Mutating a nanobody against a Bartonella phage tail assembly protein

The starting design is a 112-residue nanobody that sits across a strand and a neighbouring helical surface of its target, a phage tail assembly protein from an unclassified Bartonella.

Target sequence: MAEKLAPVTITLEDSVTYNNKNYDSITFSRKMIGEDMLASDAVQGKQRKEFATIASMASVPLPVITGLSIDDLTNVLEAAVPFMGKLAQQRVEKAQQAQEAKMAQIAENSLT

Starting nanobody: EVQLVESGGGLVQAGGSLRLSCVASGIISSSSILAWYRQPPGNERDWVATIFKKYADYADSVKGRFTVSRDNAKNTLYLQMNSLEPEDTATYYCWDFTRNIWGQGTLVTVSS

Co-folded model of the target and the binder:
Amino acid sequence: MAEKLAPVTITLEDSVTYNNKNYDSITFSRKMIGEDMLASDAVQGKQRKEFATIASMASVPLPVITGLSIDDLTNVLEAAVPFMGKLAQQRVEKAQQAQEAKMAQIAENSLT
Amino acid sequence: EVQLVESGGGLVQAGGSLRLSCVASGIISSSSILAWYRQPPGNERDWVATIFKKYADYADSVKGRFTVSRDNAKNTLYLQMNSLEPEDTATYYCWDFTRNIWGQGTLVTVSS
């Protein structure tokens, strides 16, 4: 097999049950494709559309994503970003750099 | 910009152990997805292990023998390799999947 993408499995602190199936983890193992974006067409609301895309990428029903605890959801959303493509990765990286610069400025100001 | 430098490779007898290190020249976000890959002589680069926060994933061929870990204070990624086999002979690379940055690699040779 050629070079493999680095899969990420998030083991849930609080499992989710939907349609009599229990979900103990969420796995991302492939990059997002156009069909994942089409998953958002079946729902309304900006946030719900975003979650539908995440659910499609992870091959789980949307209620599994919306049923996650906030801590598990945070980890799942963060893990998904590198699989969404270069533009999304660049936006996150720029935001992290801005956050690091802001924290450094706050720390500098605290020394006075 | 972040640079990754692997170390800890060398010649080891089958059944032996090695610990690889990958040191980043800058801050690696706690949300970064970091991975180890290996390239056996004359072959393509294969995925070995991934770490995201506390979550780790392993290729089936190394499960139970290899352990990936990270030390965020030192900006360092580790790969503990136990029960080494000749088939583990390869150049090992660390990869920041989030930023798409590769190290230069460290050679591991496992002799019988």

All structures and effects on binding here are computed predictions, with nothing measured. Numbering runs sequentially along each chain and follows no antibody scheme.

The nanobody's CDR2 bridges the two surfaces, with F52 lying between target V8 and I10 on the strand and E78 and A79 on the helix. Nearby, binder K53 forms a salt bridge with target E78, while binder Y55 and D57 follow the strand. From CDR1, I33 touches target V8 and P82, and from CDR3, F97 covers target L5, P82 and F83. Framework residues Y37 and W47 hold the target's loop from K4 to P7. Each design is made from the best so far, the incumbent, and compared with it.

1. With I to G at position 33, T to I at position 50 and F to D at position 52, predicted affinity is far lower. No reliable placement emerges, so only the old contacts can guide us: binder I33 and F52 both meet target V8, and binder T50 touches target A6. Stripping nonpolar surface and putting a carboxylate near target E78 are plausible causes, though the mutations cannot be separated.

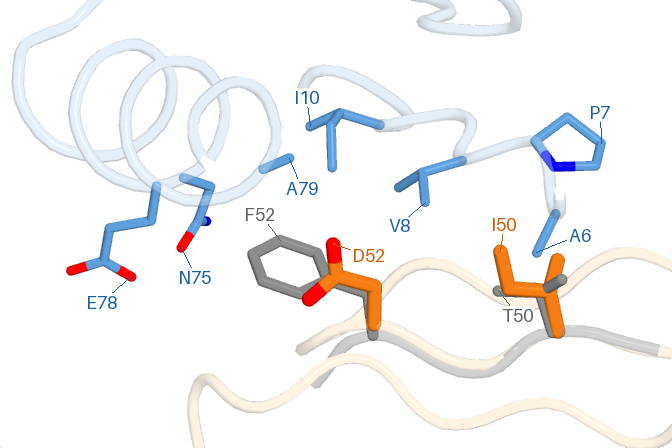
F to D at position 52 and T to I at position 50, laid onto the earlier pose near target A6, V8 and E78, with old side chains gray, new ones orange and target residues blue. Each close-up shows one of several predicted models, with close polar atoms joined by dashes; the description keeps to bonds found in a majority of the models.

2. Mutating S to V at position 29, I to G at position 33 and F to W at position 97 makes the modelled interaction much weaker. The pose is uncertain. Binder S29 only grazes target Q96, so suspicion falls on the two positions flanking target P82, where glycine may leave a gap and tryptophan may crowd.

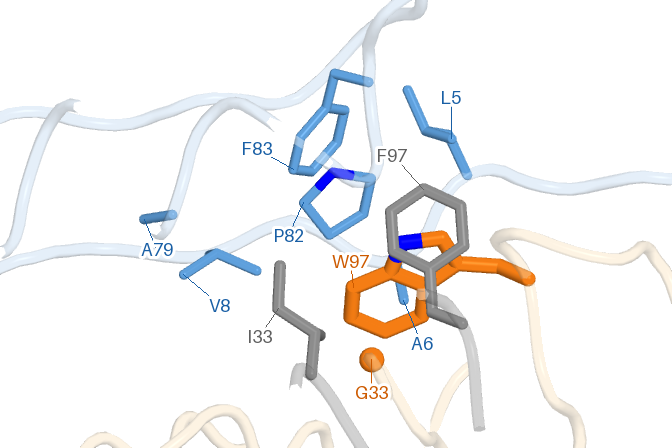
F to W at position 97 and I to G at position 33, beside target L5, V8, P82 and F83.

3. S to P at position 29, S to K at position 31 and I to W at position 33 are together predicted to be very harmful. The complex has no dependable geometry. Lysine could in principle replace binder S31's hydrogen bond to target E78, but tryptophan may be too large for the space beside target V8 and P82, and proline could reshape CDR1.

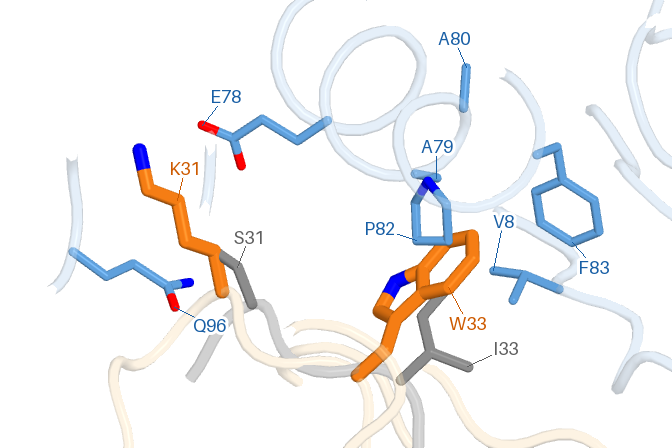
I to W at position 33 and S to K at position 31, with target V8, E78 and P82.

4. After Y to F at position 55 and F to M at position 97, predicted affinity is higher, and this design replaces the start as incumbent. Binder F55 keeps the ring's contacts with target I10, T11 and N75, losing the hydrogen bond to N75. Binder M97 retains target L5 and F83 and trades P82 for A6. Elsewhere, binder W95 reaches target L5 and binder I33 reaches target A79, while binder D57 loses some hold on the strand. Flexible methionine may let the surfaces settle together, but either mutation could be responsible.

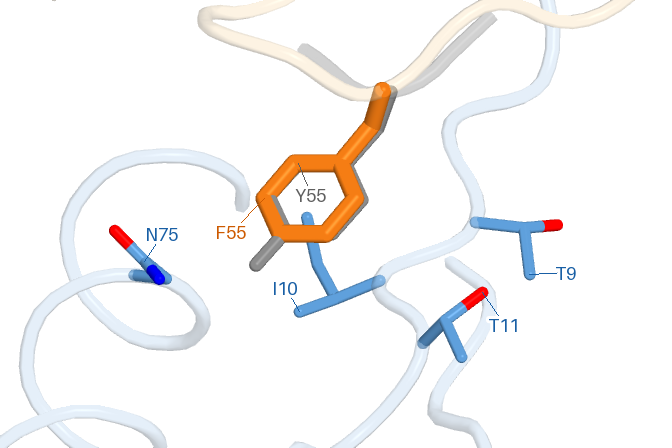
Y to F at position 55, against target I10, T11 and N75.

5. The next design carries I to N at position 33, K to Q at position 53 and R to N at position 99, and its modelled interaction is far weaker. It cannot be placed with confidence. Asparagine brings a polar amide where isoleucine meets target V8, A79 and P82, and glutamine lacks the charge for the salt bridge to target E78. Both seem likelier costs than losing the binder's peripheral R99.

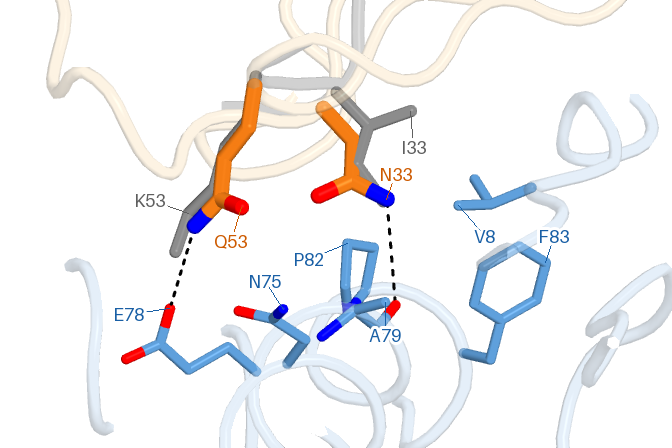
I to N at position 33 and K to Q at position 53, near target V8, N75, E78 and P82.

6. F to I at position 52 with R to S at position 99 lowers predicted affinity sharply. Again there is no trustworthy pose. Binder R99 only brushes the target, whereas F52 spans its strand and helix. That suggests hydrophobicity alone is insufficient at 52, where a short, branched side chain may lack the ring's reach.

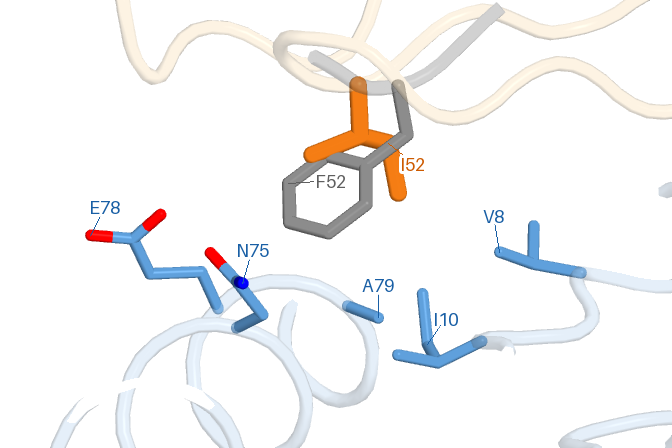
F to I at position 52, among target V8, I10, N75, E78 and A79.

7. Combining I to V at position 33, F to N at position 55 and D to I at position 57 is predicted to be harmless but no improvement, so the incumbent stays. Binder V33 preserves the contacts with target V8, A79 and P82. Binder N55 leaves target N75 but still touches I10 and hydrogen-bonds to the T11 backbone. Binder I57 exchanges a bond to the backbone of target T9 for nonpolar contact with P7 and V8. Gains and losses may simply cancel.

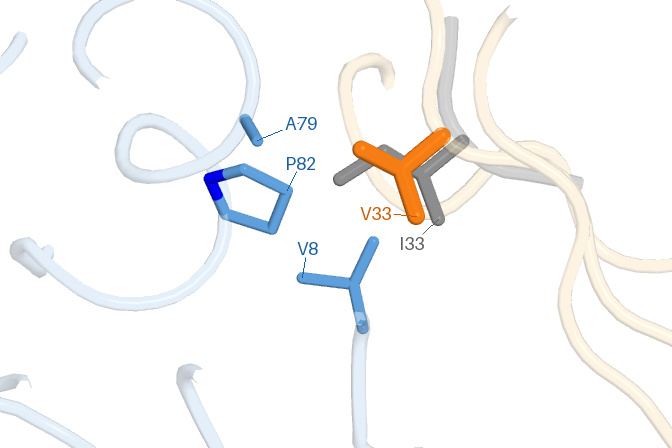
I to V at position 33, facing target V8, A79 and P82.

8. With D to F at position 57 and R to L at position 99, the modelled interaction gets weaker. Binder F57 rests against target V8 without the bond to the T9 backbone, while binder L99 leans on target E93 and Q96. Isoleucine at 57 loses the same bond with no net penalty in design 7, so the ring's bulk or leucine's polar surroundings may matter here.

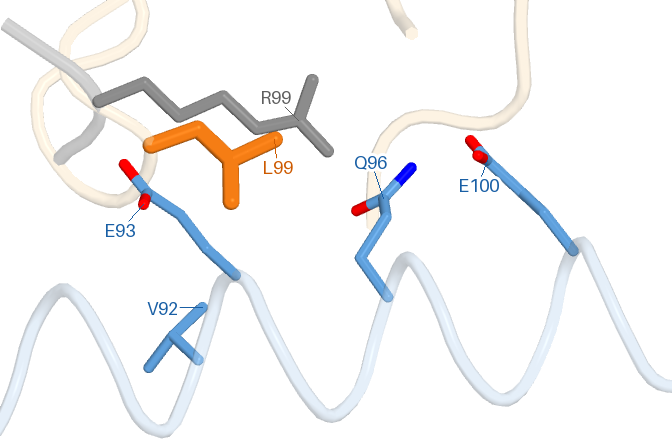
R to L at position 99, alongside target V92, E93, Q96 and E100.

9. Two added hydroxyls, F to Y at position 52 and F to Y at position 55, are predicted to be harmful. Both rings keep their neighbours. Binder Y52 adds hydrogen bonds to target E78 and the N75 backbone, and binder Y55 regains its bond to target N75. The contacts do not explain the decline; perhaps the bonds fail to repay the cost of taking the hydroxyls out of water.

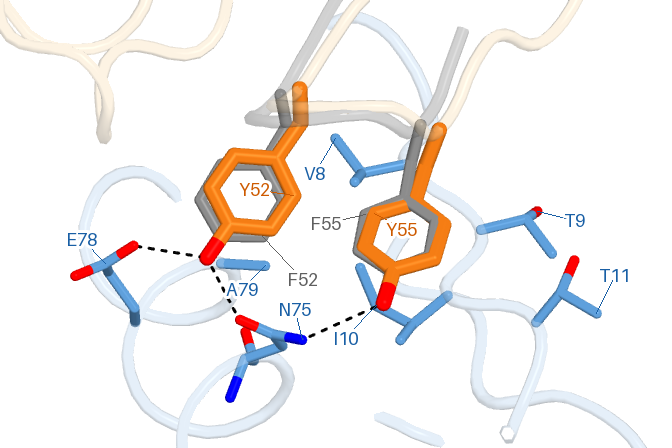
F to Y at positions 52 and 55, with target I10, T11, N75 and E78.

10. F to Y at position 55, D to P at position 57 and R to I at position 99 give lower predicted affinity. Tyrosine again bonds to target N75, proline touches target T9 without bonding to its backbone, and isoleucine finds no lasting partner. Proline has no amide hydrogen and may suit a strand edge poorly, though the restored hydroxyl is also a suspect.

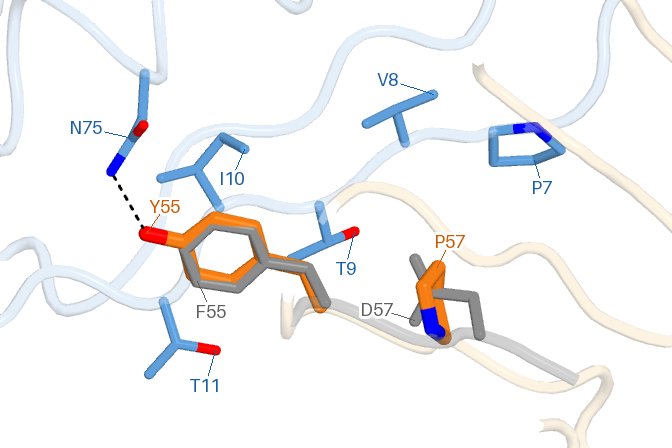
F to Y at position 55 and D to P at position 57, by target T9, I10, T11 and N75.

11. Changing D to T at position 57 and T to N at position 98 strengthens the modelled interaction, and both mutations are carried forward. Binder T57 keeps the hydrogen bond to the backbone of target T9, binder N98 only skims target P82, and binder T50 gains a bond to the backbone of target P7. That last bond also appears in designs 7, 9 and 10, so it is a thin explanation. Neutral, strand-favoring threonine may suit 57, but its effect is not isolated.

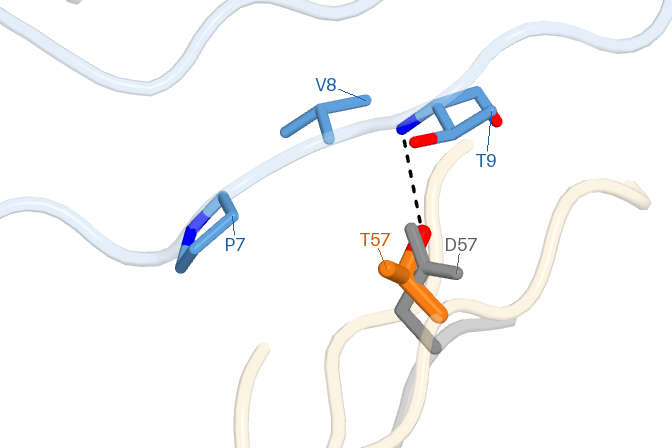
D to T at position 57, next to target P7, V8 and T9.

12. W to Q at position 95 and M to G at position 97 leave predicted affinity much lower. In the incumbent, both residues touch target L5, and methionine also covers target A6, P82 and F83. Glutamine makes no consistent contact and glycine hardly reaches P82, so the likely cause is an uncovered hydrophobic patch.

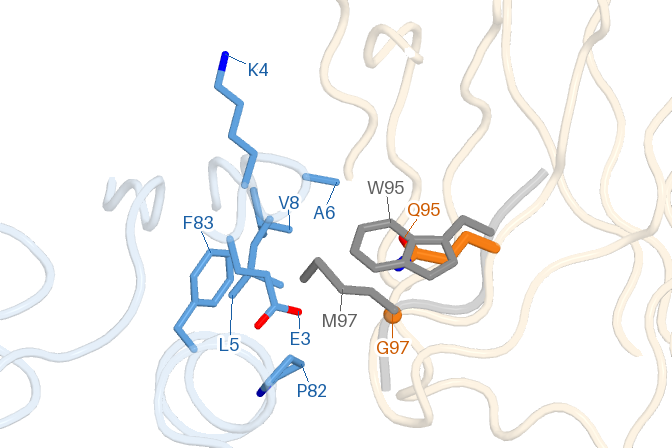
M to G at position 97 and W to Q at position 95, near target L5, A6, P82 and F83.

13. S to A at position 31, I to V at position 33 and A to L at position 56 are predicted to be helpful, making this the incumbent. Binder A31 gives up the hydrogen bond to target E78, binder V33 keeps only target P82, and binder L56 has no persistent partner on the target. Binder N98 now settles against target P82, but the contacts hardly account for the gain. An effect on the nanobody's own loop shape is possible.

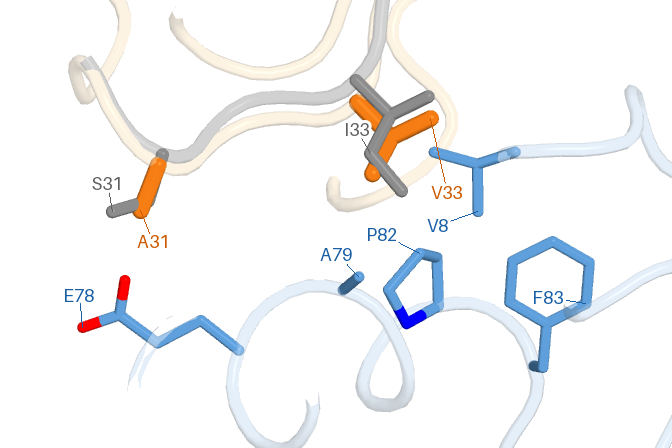
I to V at position 33 and S to A at position 31, with target V8, E78, A79 and P82.

14. With F to G at position 52 and K to S at position 53, the modelled interaction becomes far weaker. No convincing arrangement remains. The mutations remove both the ring between strand and helix and the lysine that bonds to target N75 and E78, which probably dismantles the centre of the interface.

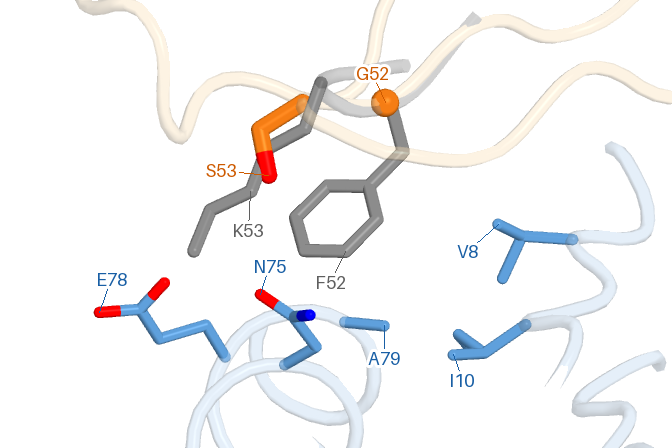
F to G at position 52 and K to S at position 53, laid onto the earlier pose beside target V8, I10, N75 and E78.

15. Mutating F to H at position 55, M to S at position 97 and N to S at position 98 brings a large drop in predicted affinity. Histidine loses target N75 but stays on I10 and T11, bonding to the latter's backbone. Binder S97 keeps target P82 while abandoning L5, A6 and F83, and binder S98 disengages. The parallel with design 12 points toward position 97, without proving it.

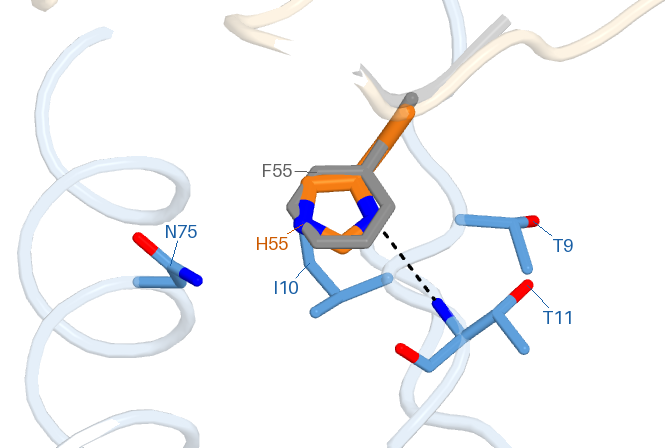
F to H at position 55, against target T9, I10, T11 and N75.

16. F to W at position 52 plus N to K at position 98 is predicted to be harmful. Tryptophan keeps most of the old ring's partners but loses target N75, and lysine trades target P82 for a salt bridge to E93. The hydrogen bonds from binder Y37 to target K4 and from binder K53 to target N75 also disappear, suggesting that the larger ring or the new ion pair shifts the fit.

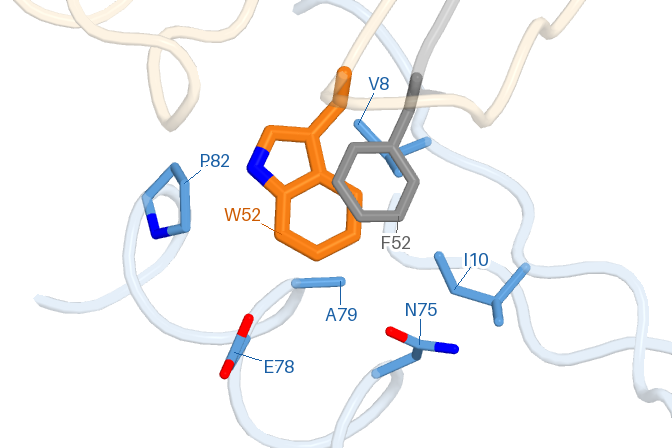
F to W at position 52, among target V8, I10, N75, E78 and A79.

17. T to V at position 50, F to M at position 52 and F to A at position 55 weaken the modelled interaction. Valine keeps target A6 but loses the bond to the P7 backbone. Methionine holds the target's helix while releasing V8 and I10, and alanine scarcely reaches the strand. Binder T57 also loses its bond to target T9. A looser hold on the strand seems to outweigh a new salt bridge from binder R45 to target E3.

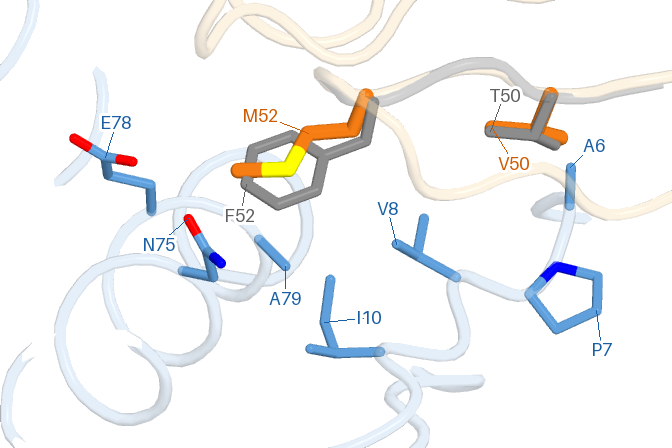
F to M at position 52 and T to V at position 50, with the old binder laid onto the new pose near target A6, P7, V8, I10 and E78.

Design 13 is the best overall, with a confidently modelled interface and far higher predicted affinity than the start. It accumulates the mutations of designs 4, 11 and 13, giving the binder A31, V33, F55, L56, T57, M97 and N98.

Final nanobody: EVQLVESGGGLVQAGGSLRLSCVASGIISSASVLAWYRQPPGNERDWVATIFKKFLTYADSVKGRFTVSRDNAKNTLYLQMNSLEPEDTATYYCWDMNRNIWGQGTLVTVSS

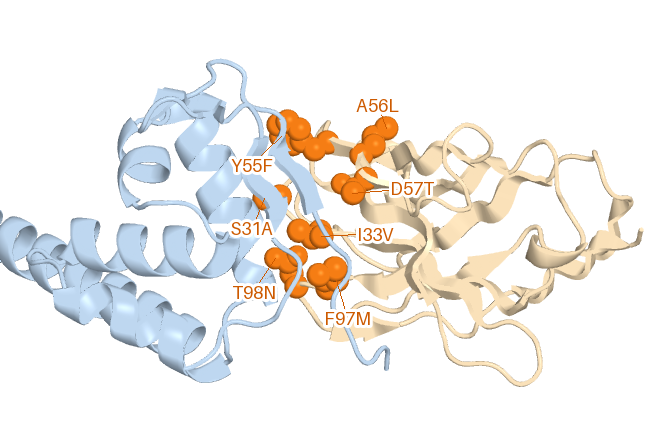
The whole final complex, with the target pale blue, the binder pale orange and side chains that differ from the start as orange spheres.

The predictions favor a binder that covers this target's nonpolar patches and hydrogen-bonds to its exposed backbone, although every design changes several residues, so individual preferences remain inferences. At the centre they favor phenylalanine at 52, bridging strand and helix, with binder K53 paired to target E78. They also favor valine or isoleucine at 33 against target P82, and substantial hydrophobic side chains, binder W95 and M97, over the patch around target L5 and F83. Binder Y37, T50 and T57 bond to the backbone from target K4 to T9, with binder W47 resting on that loop. Positions 55 and 57 allow some variation, with phenylalanine and threonine in the best design.

The predictions disfavor replacing binder F52, putting glycine, asparagine or tryptophan at 33, and shrinking 97 to glycine or serine. Extra polar contacts are no guarantee either: the designs that add hydroxyls at 52 and 55 or a salt bridge at the rim have lower predicted affinity.